# Antibody Fv design against a DUF1801 domain-containing protein

The target, from an Actinomycetes bacterium: MTKAEVTAHLKKFDQPQRAALEEVRKTISAALPGCKEVIKYGIPTFMLNGEAVIGLDGFSKHNSVFPYSGSFNSRMKDELATYAKTKGSIHFDRDKPMPKGLLRKIVKERLRQMQEV

The starting Fv, numbered sequentially along each chain: VH: QVQLVQSGAEVKKPGASVKVSCKASGYVFTDSTIHWVRQAPGQGLEWMGTIKIDDGKTNYAQKFQGRVSMTRDTSTSTVYMELSSLRYEDTAVYYCARTDWMDIGDDDDDDRGGLEYWGQGTLVTVSS VL: QSVLTQPASVSGSPGQSITISCTGTSSDVKYFDYVSWYQQHPGKAPKLMIYEASQRASGVSSRFSGSKSGNTASLTISGLQAEDEADYYCFSRASKYSYVFGGGTKLTVL

Structure prediction before any mutation:
């Protein structure tokens, strides 16, 4: 299970969407030293200590970050206020990456949530 | 790491009730749906029902309607399955199991993953 | 009612490939995209092998693959090994709120 499988998965998207996804991928990876990148549930997923931390994928009209928790988004209500969301996902622009500062906050808060258990 | 640890084996008489516990750890308990599955000796797996931990909503297989009750205690991260009016054919190993919950924009399905995490099983023997 | 039909048994020799089928009714097809497969050795809890019809669970050998066509899901095991001898179950939604296991298939490695 390697970064190569995630890279291959992302190659199915055309530019500029692929570049947006790769930029988010880089930012999340940098925020998770020691993580492994895998395909889980058919999507790119960042694993730490055998547990899914964050997922990322593209769609025809948007991209998504997946915190692997149906209760995560409420922990960042103010920071995520302008983003379309489902219970388990945060949508962002198909052609532009999510801001790096927000991504780092999302990763940090997800790790905090996981430590609480 | 995710763990599901079940209560110990039980011997019950016909007509009694049994309550099996399943203590969860290593994840956000309220994000899960717990399935209960049983297996009689020499037989296949049989789905009994689910409980959504966030709101306590249950769905039971028709076969067990009226005899099964699933509850949870979020303060102890524990799920319970109670089966009443026990019969000899209720002798089985009872498992709790959990999926990784994920909603990827599909409004119809909160439980897309497989049952990745299983308790060790609880043998319930119904004997006179 | 909702039934997932599996062969009672299948067998193969070491190194061969085998396929285990899991067939539902046509009403199950719309929920069948989320079929999962479980391996169970005697005295052990089931182990998830395949989920969402074709995705391998973490740590599962690439010798295991899953597929779906219409109302039939298939588990294929290539390069059979002695430790593959076990019972195999498919699992799917039967409705919005209910689930069902297939009857199970005993795999014998000859």
């Amino acid at each position: 299970m390697t970064k190569a499988e995630v890279t291959a998965h992302l190659k199915k998207f055309d530019q500029p969407q692929r570049a947006a996804l790769e930029e988010v991928r880089k930012t999340i990876s940098a925020a998770l030293p020691g993580c492994k990148e895998v395909i889980k549930y058919g999507i790119p997923t960042f694993m730490l200590n055998g547990e899914a931390v964050i997922g990322l994928d593209g769609f025809s009209k948007h991209n998504s970050v997946f915190p692997y928790s149906g209760s995560f988004n409420s922990r960042m209500k103010d920071e995520l206020a302008t983003y379309a969301k489902t219970k388990g996902s945060i949508h962002f622009d198909r052609d532009k990456p999510m801001p790096k500062g927000l991504l780092r906050k999302i990763v940090k808060e997800r790790l905090r949530q996981m430590q609480e258990v | 790491q995710v763990q599901l640890v079940q209560s110990g084996a039980e011997v019950k008489k016909p007509g009694a009730s049994v309550k099996v516990s399943c203590k969860a750890s290593g994840y956000v308990f309220t994000d899960s749906t717990i399935h209960w599955v049983r297996q009689a000796p020499g037989q296949g797996l049989e789905w009994m029902g689910t409980i959504k931990i966030d709101d306590g909503k249950t769905n039971y297989a028709q076969k067990f309607q009226g005899r099964v009750s699933m509850t949870r205690d979020t303060s102890t991260s524990t799920v319970y399955m109670e089966l009443s009016s026990l019969r000899y054919e209720d002798t089985a190993v009872y498992y709790c199991a959990r999926t990784d919950w994920m909603d990827i924009g599909d409004d119809d399905d909160d439980d897309r993953g497989g049952l990745e995490y299983w308790g060790q099983g609880t043998l319930v023997t119904v004997s006179s | 009612q909702s039934v997932l039909t599996q062969p009672a048994s299948v067998s193969g020799s070491p190194g061969q490939s085998i396929t285990i089928s899991c067939t539902g009714t046509s009403s199950d097809v719309k929920y069948f995209d989320y079929v999962s497969w479980y391996q169970q050795h005697p005295g052990k809890a089931p182990k998830l092998m395949i989920y969402e019809a074709s995705q391998r669970a973490s740590g599962v050998s690439s010798r295991f693959s899953g597929s779906k066509s219409g109302n039939t899901a298939s588990l294929t095991i290539s390069g059979l090994q002695a430790e593959d001898e076990a019972d195999y179950y498919c699992f799917s939604r039967a409705s919005k709120y209910s689930y069902v296991f297939g009857g199970g298939t005993k795999l014998t490695v000859l």

All structures and outcomes here are computed predictions, not binding measurements.

## 1. Heavy-chain G26L/D31N/M102L

In CDR-H1, G26 grazes target E51 and V117, while D31 hydrogen-bonds to target S69 and S71. M102, in CDR-H3, rests against target Y41, F66 and Y68.

Owing to these mutations, the predicted complex is much weaker than the starting one. No reliable pose emerges. Neutral asparagine may accept the serines' hydrogen bonds less well than aspartate.

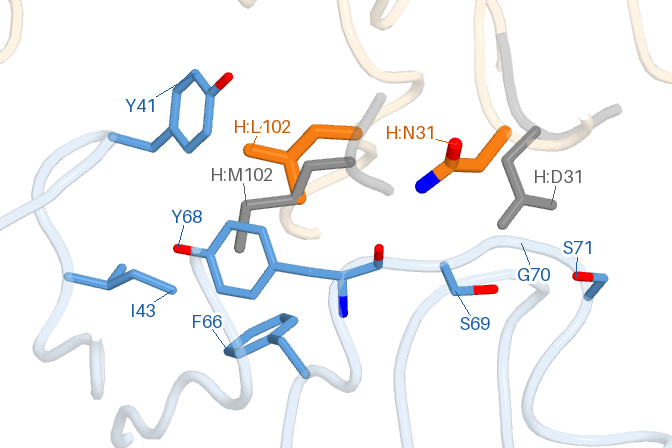
Heavy-chain D31N/M102L overlaid on the starting pose near target Y41, F66 and S69, with old side chains gray, new ones orange and target residues blue. Only one of the repeated predictions is pictured each time, with dashes for its possible hydrogen bonds; some don't hold up in repeat predictions, and the text doesn't count them.

## 2. Heavy-chain D31Y/D103Q/G105H/G113D

D31 bonds to the target serines. In CDR-H3, D103 brushes target F66 and T86–G88, G105 brushes T86, and G113 brushes Y41.

Predicted affinity is severely compromised. The variant cannot be placed reliably, perhaps because tyrosine is too bulky for the serine loop or CDR-H3 needs its flexible glycines.

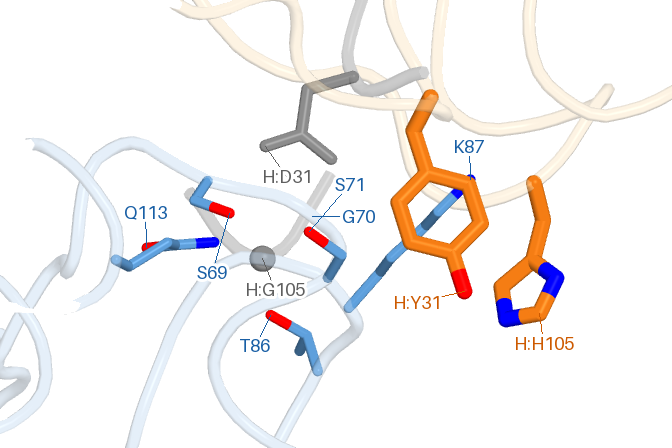
Heavy-chain D31Y/G105H overlaid on the starting pose near target S69, S71 and T86.

## 3. Heavy-chain V28I/D31E/D100G/I104A

In CDR-H1, V28 touches target Q113 and V117, and D31 holds the serines. In CDR-H3, D100 salt-bridges target K40 and hydrogen-bonds to Y41, while I104 meets F66.

Relative to the starting design, modelled binding deteriorates sharply. The pose is uncertain, but glycine cannot form a salt bridge and alanine offers little hydrophobic surface, so either could contribute.

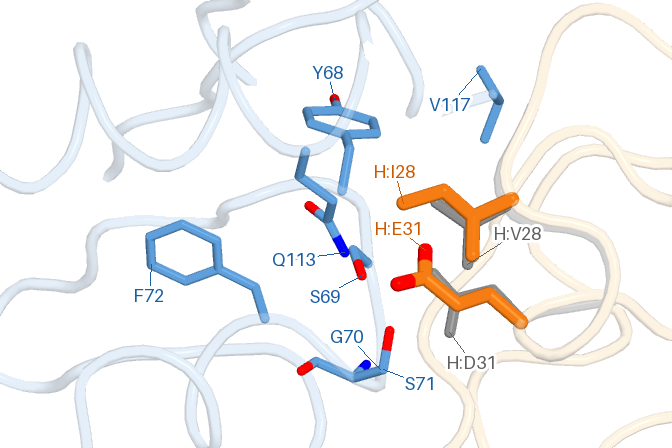
Heavy-chain V28I/D31E overlaid on the starting pose near target S69, S71, Q113 and V117.

## 4. Heavy-chain G26V/Y27V/I104W/E116F

G26 and Y27 skim target V117. I104 contacts target F66, and CDR-H3's E116 pairs with target K40.

One would expect this variant to bind far more weakly. No dependable pose appears; tryptophan may crowd target F66, and phenylalanine cannot balance the lysine's charge.

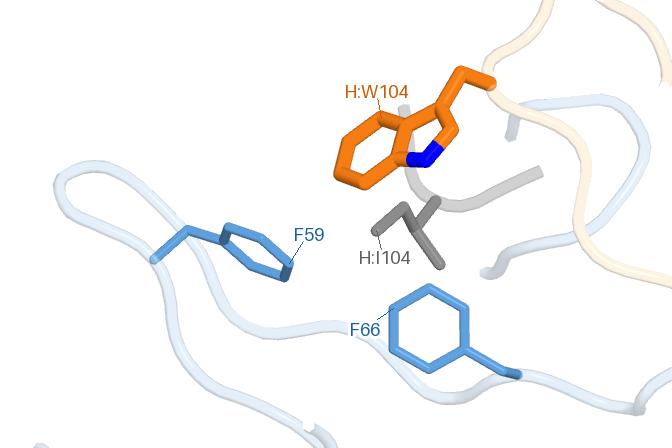
Heavy-chain I104W overlaid on the starting pose near target F59 and F66.

## 5. Heavy-chain V28I/W101F/M102V, light-chain Y51P

V28 touches target Q113 and V117, W101 lies against target K87, and M102 meets target Y41, F66 and Y68. Light-chain framework Y51 contacts target Y41 and hydrogen-bonds to its backbone.

If these mutations are made, the Fv is predicted to bind better, and this variant becomes the current lead.

The pose shifts. F101 nestles among target K40, Y41, A52 and Y68, while V102 only grazes G70. I28 keeps valine's partners, and light-chain P51 still touches target Y41. Heavy-chain D103 and D106 gain contacts, although E116 loses its salt bridge. Seating phenylalanine among tyrosines plausibly helps, but no mutation is tested alone.

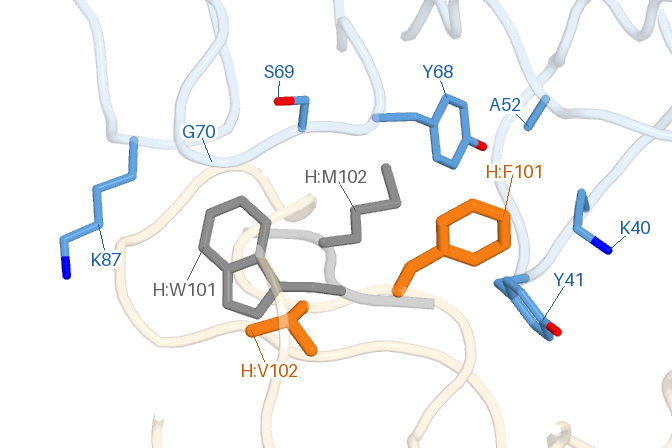
Heavy-chain W101F/M102V near target K40, Y41, Y68 and K87.

## 6. Heavy-chain I28Y/D103Q/I104Q/G113I

I28 contacts target Q113 and V117. D103 sits against target K87, I104 now meets Y68, and G113 skims Y41.

Swapping in these residues is expected to leave a much weaker binder than the current lead. No credible pose results. The glutamines may suit their neighbours poorly, removing a negative charge beside lysine and a hydrophobic group beside tyrosine.

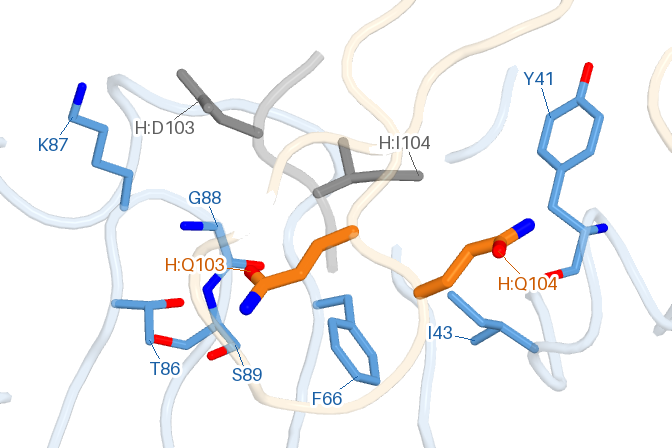
Heavy-chain D103Q/I104Q overlaid on the current lead's pose near target F66 and K87.

## 7. Heavy-chain D100V/F101I/D106Y/G113N

D100 hydrogen-bonds to target Y41, which F101 packs against and G113 brushes. D106, also in CDR-H3, hydrogen-bonds to target H62, S64 and H91.

With these mutations, the modelled complex weakens. In a shifted pose, V100 and Y106 merely touch target Y41 and H62, respectively, I101 hardly reaches Y68, and N113 has no stable partner. Losing both hydrogen bonds and aromatic packing is a likely cause.

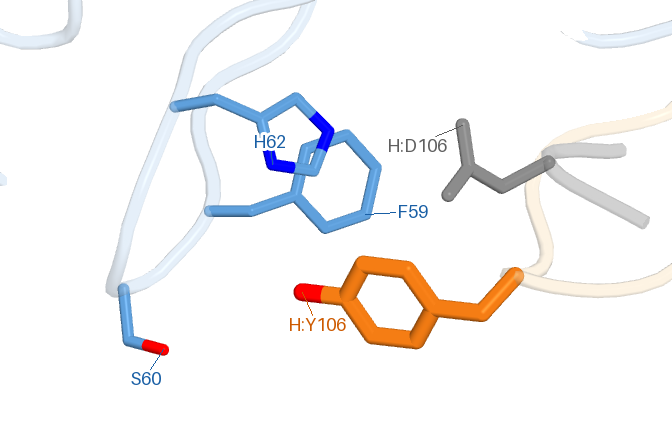
Heavy-chain D106Y near target F59, S60 and H62, with the earlier binder overlaid on the new pose.

## 8. Heavy-chain I53P/R112L, light-chain Y97S

R112, in CDR-H3, lies against target Y41 and hydrogen-bonds to its backbone. Neither I53 (CDR-H2) nor light-chain Y97 (CDR-L3) touches the target consistently.

Computed affinity is compromised. L112 only grazes target Y41, and the other two positions remain out of contact. Leucine cannot replace arginine's side-chain hydrogen bonding, which may matter when nothing compensates.

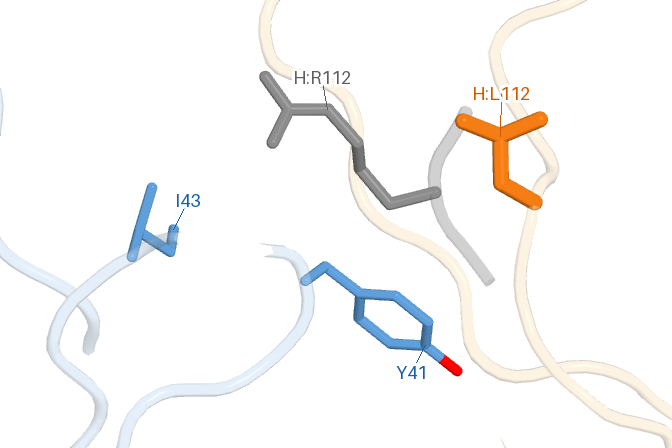
Heavy-chain R112L near target Y41 and I43.

## 9. Heavy-chain R112L/G114A, light-chain R56I

R112 holds target Y41, while neighbouring G114 and light-chain R56 (CDR-L2) lack steady target contacts.

Relative to the current lead, predicted binding deteriorates. L112 and A114 only brush target Y41, and light-chain I56 stays clear. Heavy-chain F101 slips off target K40, Y41 and A52 toward G70, which may explain the decline.

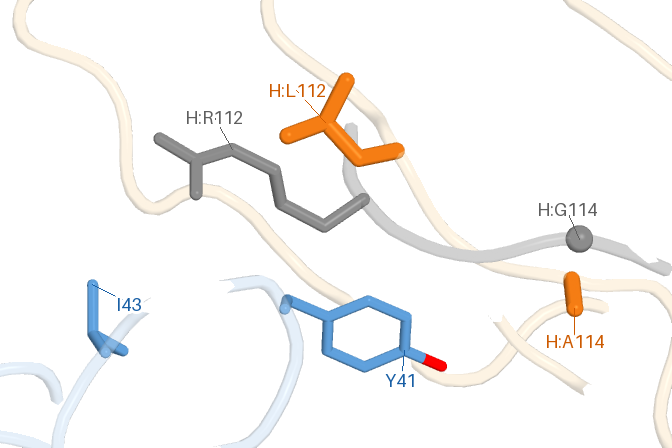
Heavy-chain R112L/G114A near target Y41 and I43.

## 10. Heavy-chain G26D/D100N/G113W

G26 skims target V117. D100 hydrogen-bonds to target Y41, which G113 lightly touches.

One would expect this variant to bind much more weakly than the current lead. Its pose is unresolved. Removing a negative charge near target K40, or forcing tryptophan into a glycine's space, could be responsible.

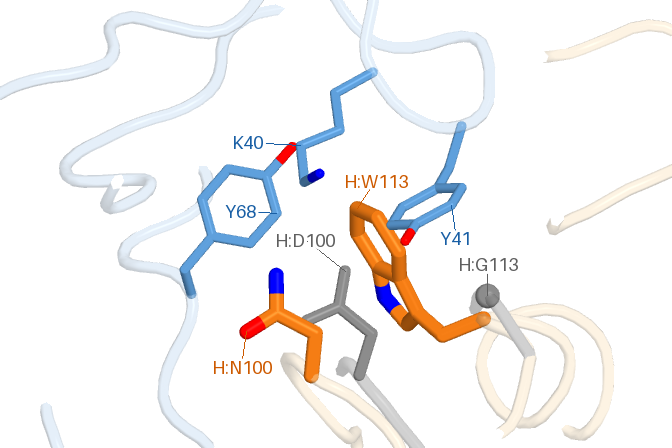
Heavy-chain D100N/G113W overlaid on the current lead's pose near target K40, Y41 and Y68.

## 11. Heavy-chain Y27L/I28Y/D107S

Y27 grazes target V117, I28 contacts Q113 and V117, and CDR-H3's D107 brushes target T86.

If these mutations are made, the Fv is predicted to bind far worse. As in variant 6, which shares I28Y, no reliable pose forms, suggesting limited room for a ring at position 28.

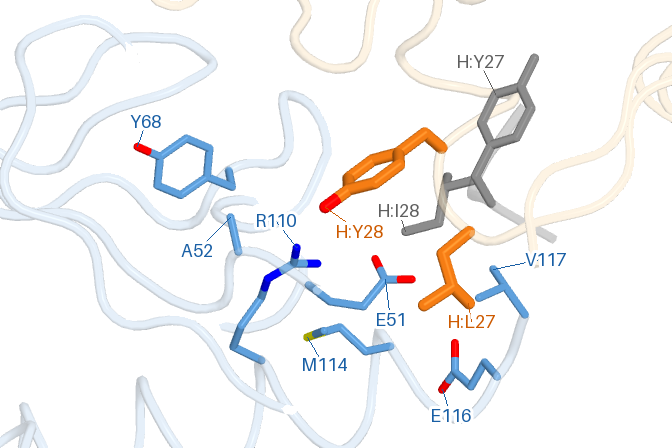
Heavy-chain Y27L/I28Y overlaid on the current lead's pose near target E51 and V117.

## 12. Heavy-chain D55S/F101P/G113E, light-chain Q55V

F101 sits among target K40, Y41, A52 and Y68, and G113 skims Y41. Heavy-chain D55 (CDR-H2) has no steady contact; light-chain Q55 (CDR-L2) grazes target I39–Y41.

Swapping in these residues gives a much weaker predicted binder. P101 only brushes target Y68–G70, while S55 and E113 lack stable partners. Light-chain V55 packs against target Y41 and G42, apparently too little to offset the missing phenyl ring.

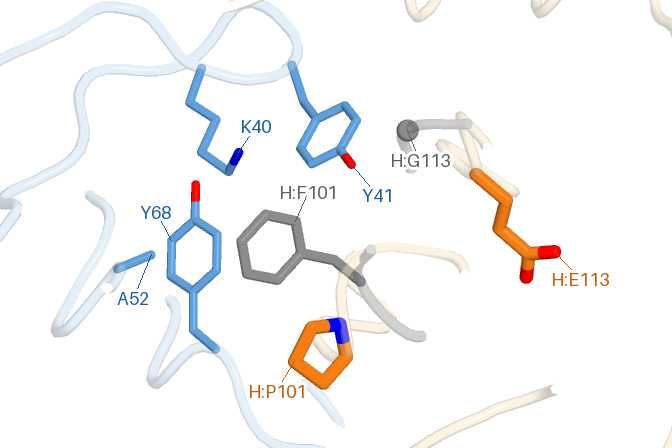
Heavy-chain F101P/G113E near target K40, Y41, A52 and Y68.

## 13. Heavy-chain S32Y/R112L/G114A

R112 contacts target Y41 and bonds to its backbone. S32 (CDR-H1) and G114 have no consistent target partner.

Owing to these mutations, the predicted complex strengthens greatly, making this the current lead.

L112 now packs against target Y41, and A114's backbone hydrogen-bonds to it. Heavy-chain D100 gains a backbone bond to target K40, F101 reaches I43, and V102 meets Y68, although D31 loses S71.

Y32 has no steady target contact but might support CDR-H3 from within. Variant 9 shares R112L/G114A, so the difference could reflect either adding S32Y or retaining light-chain R56.

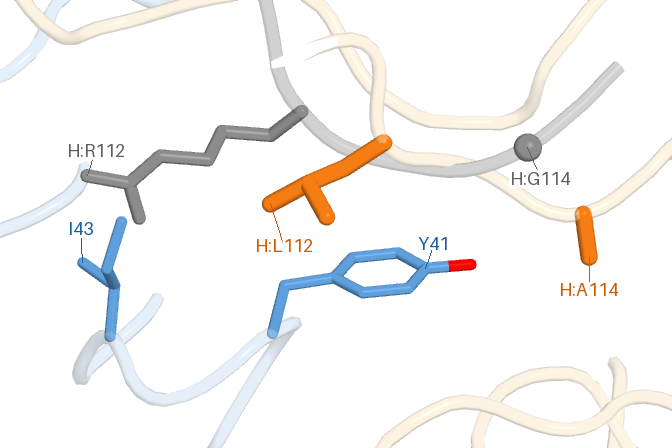
Heavy-chain R112L/G114A near target Y41 and I43.

## 14. Heavy-chain D31E/L112K, light-chain E52N

D31 hydrogen-bonds to target S69 and the G70 backbone. L112 touches target Y41. Light-chain E52 (CDR-L2) contacts target K40 and Y41, bonding to the latter's backbone.

Predicted affinity is badly compromised, and the current lead stands. E31 still engages the serine loop and K112 still touches target Y41, but light-chain N52 loses both the K40 contact and the hydrogen bond. Added positive charge near target K40 may also hurt.

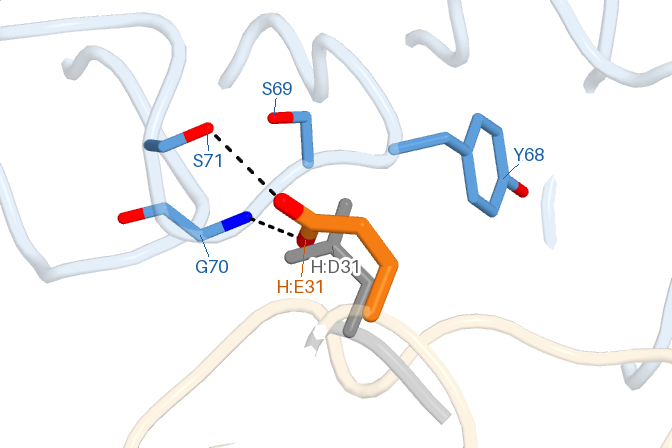
Heavy-chain D31E near target Y68, S69, G70 and S71.

## What the predictions favor

The best design is variant 13, carrying heavy-chain V28I/S32Y/W101F/M102V/R112L/G114A and light-chain Y51P: VH: QVQLVQSGAEVKKPGASVKVSCKASGYIFTDYTIHWVRQAPGQGLEWMGTIKIDDGKTNYAQKFQGRVSMTRDTSTSTVYMELSSLRYEDTAVYYCARTDFVDIGDDDDDDLGALEYWGQGTLVTVSS VL: QSVLTQPASVSGSPGQSITISCTGTSSDVKYFDYVSWYQQHPGKAPKLMIPEASQRASGVSSRFSGSKSGNTASLTISGLQAEDEADYYCFSRASKYSYVFGGGTKLTVL

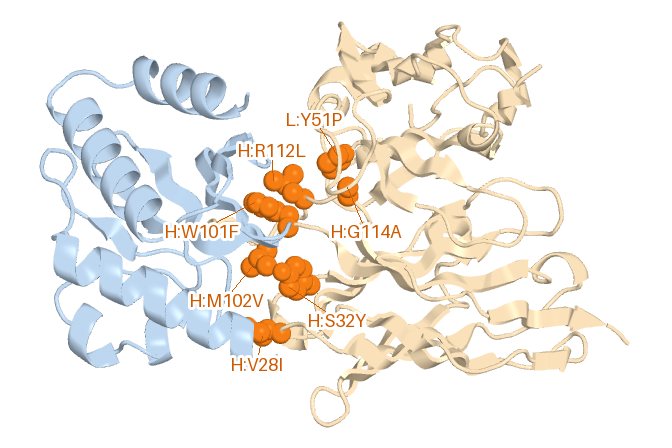
The final complex, with the target pale blue, the binder pale orange and changed side chains as orange spheres.

Its predicted binding far exceeds the starting design's, though the interface is only moderately certain and individual mutations' contributions remain inferred.

The predictions favor surrounding target Y41, using heavy-chain D100, F101, L112 and the A114 backbone, plus light-chain Y34, P51 and E52. Target I43, F66 and Y68 suit hydrophobic partners: aromatic heavy-chain F101 and aliphatic V102 and I104. Target K40 and K87 pair with acidic heavy-chain D100 and D54, respectively. At the edges, heavy-chain D31 and D106 hydrogen-bond to target S69 and T86, while compact I28 meets Q113.

The predictions argue against removing the ring at heavy-chain 101, placing tyrosine at 28, replacing heavy-chain G26, D31 or G113, or neutralizing heavy-chain D100 or light-chain E52.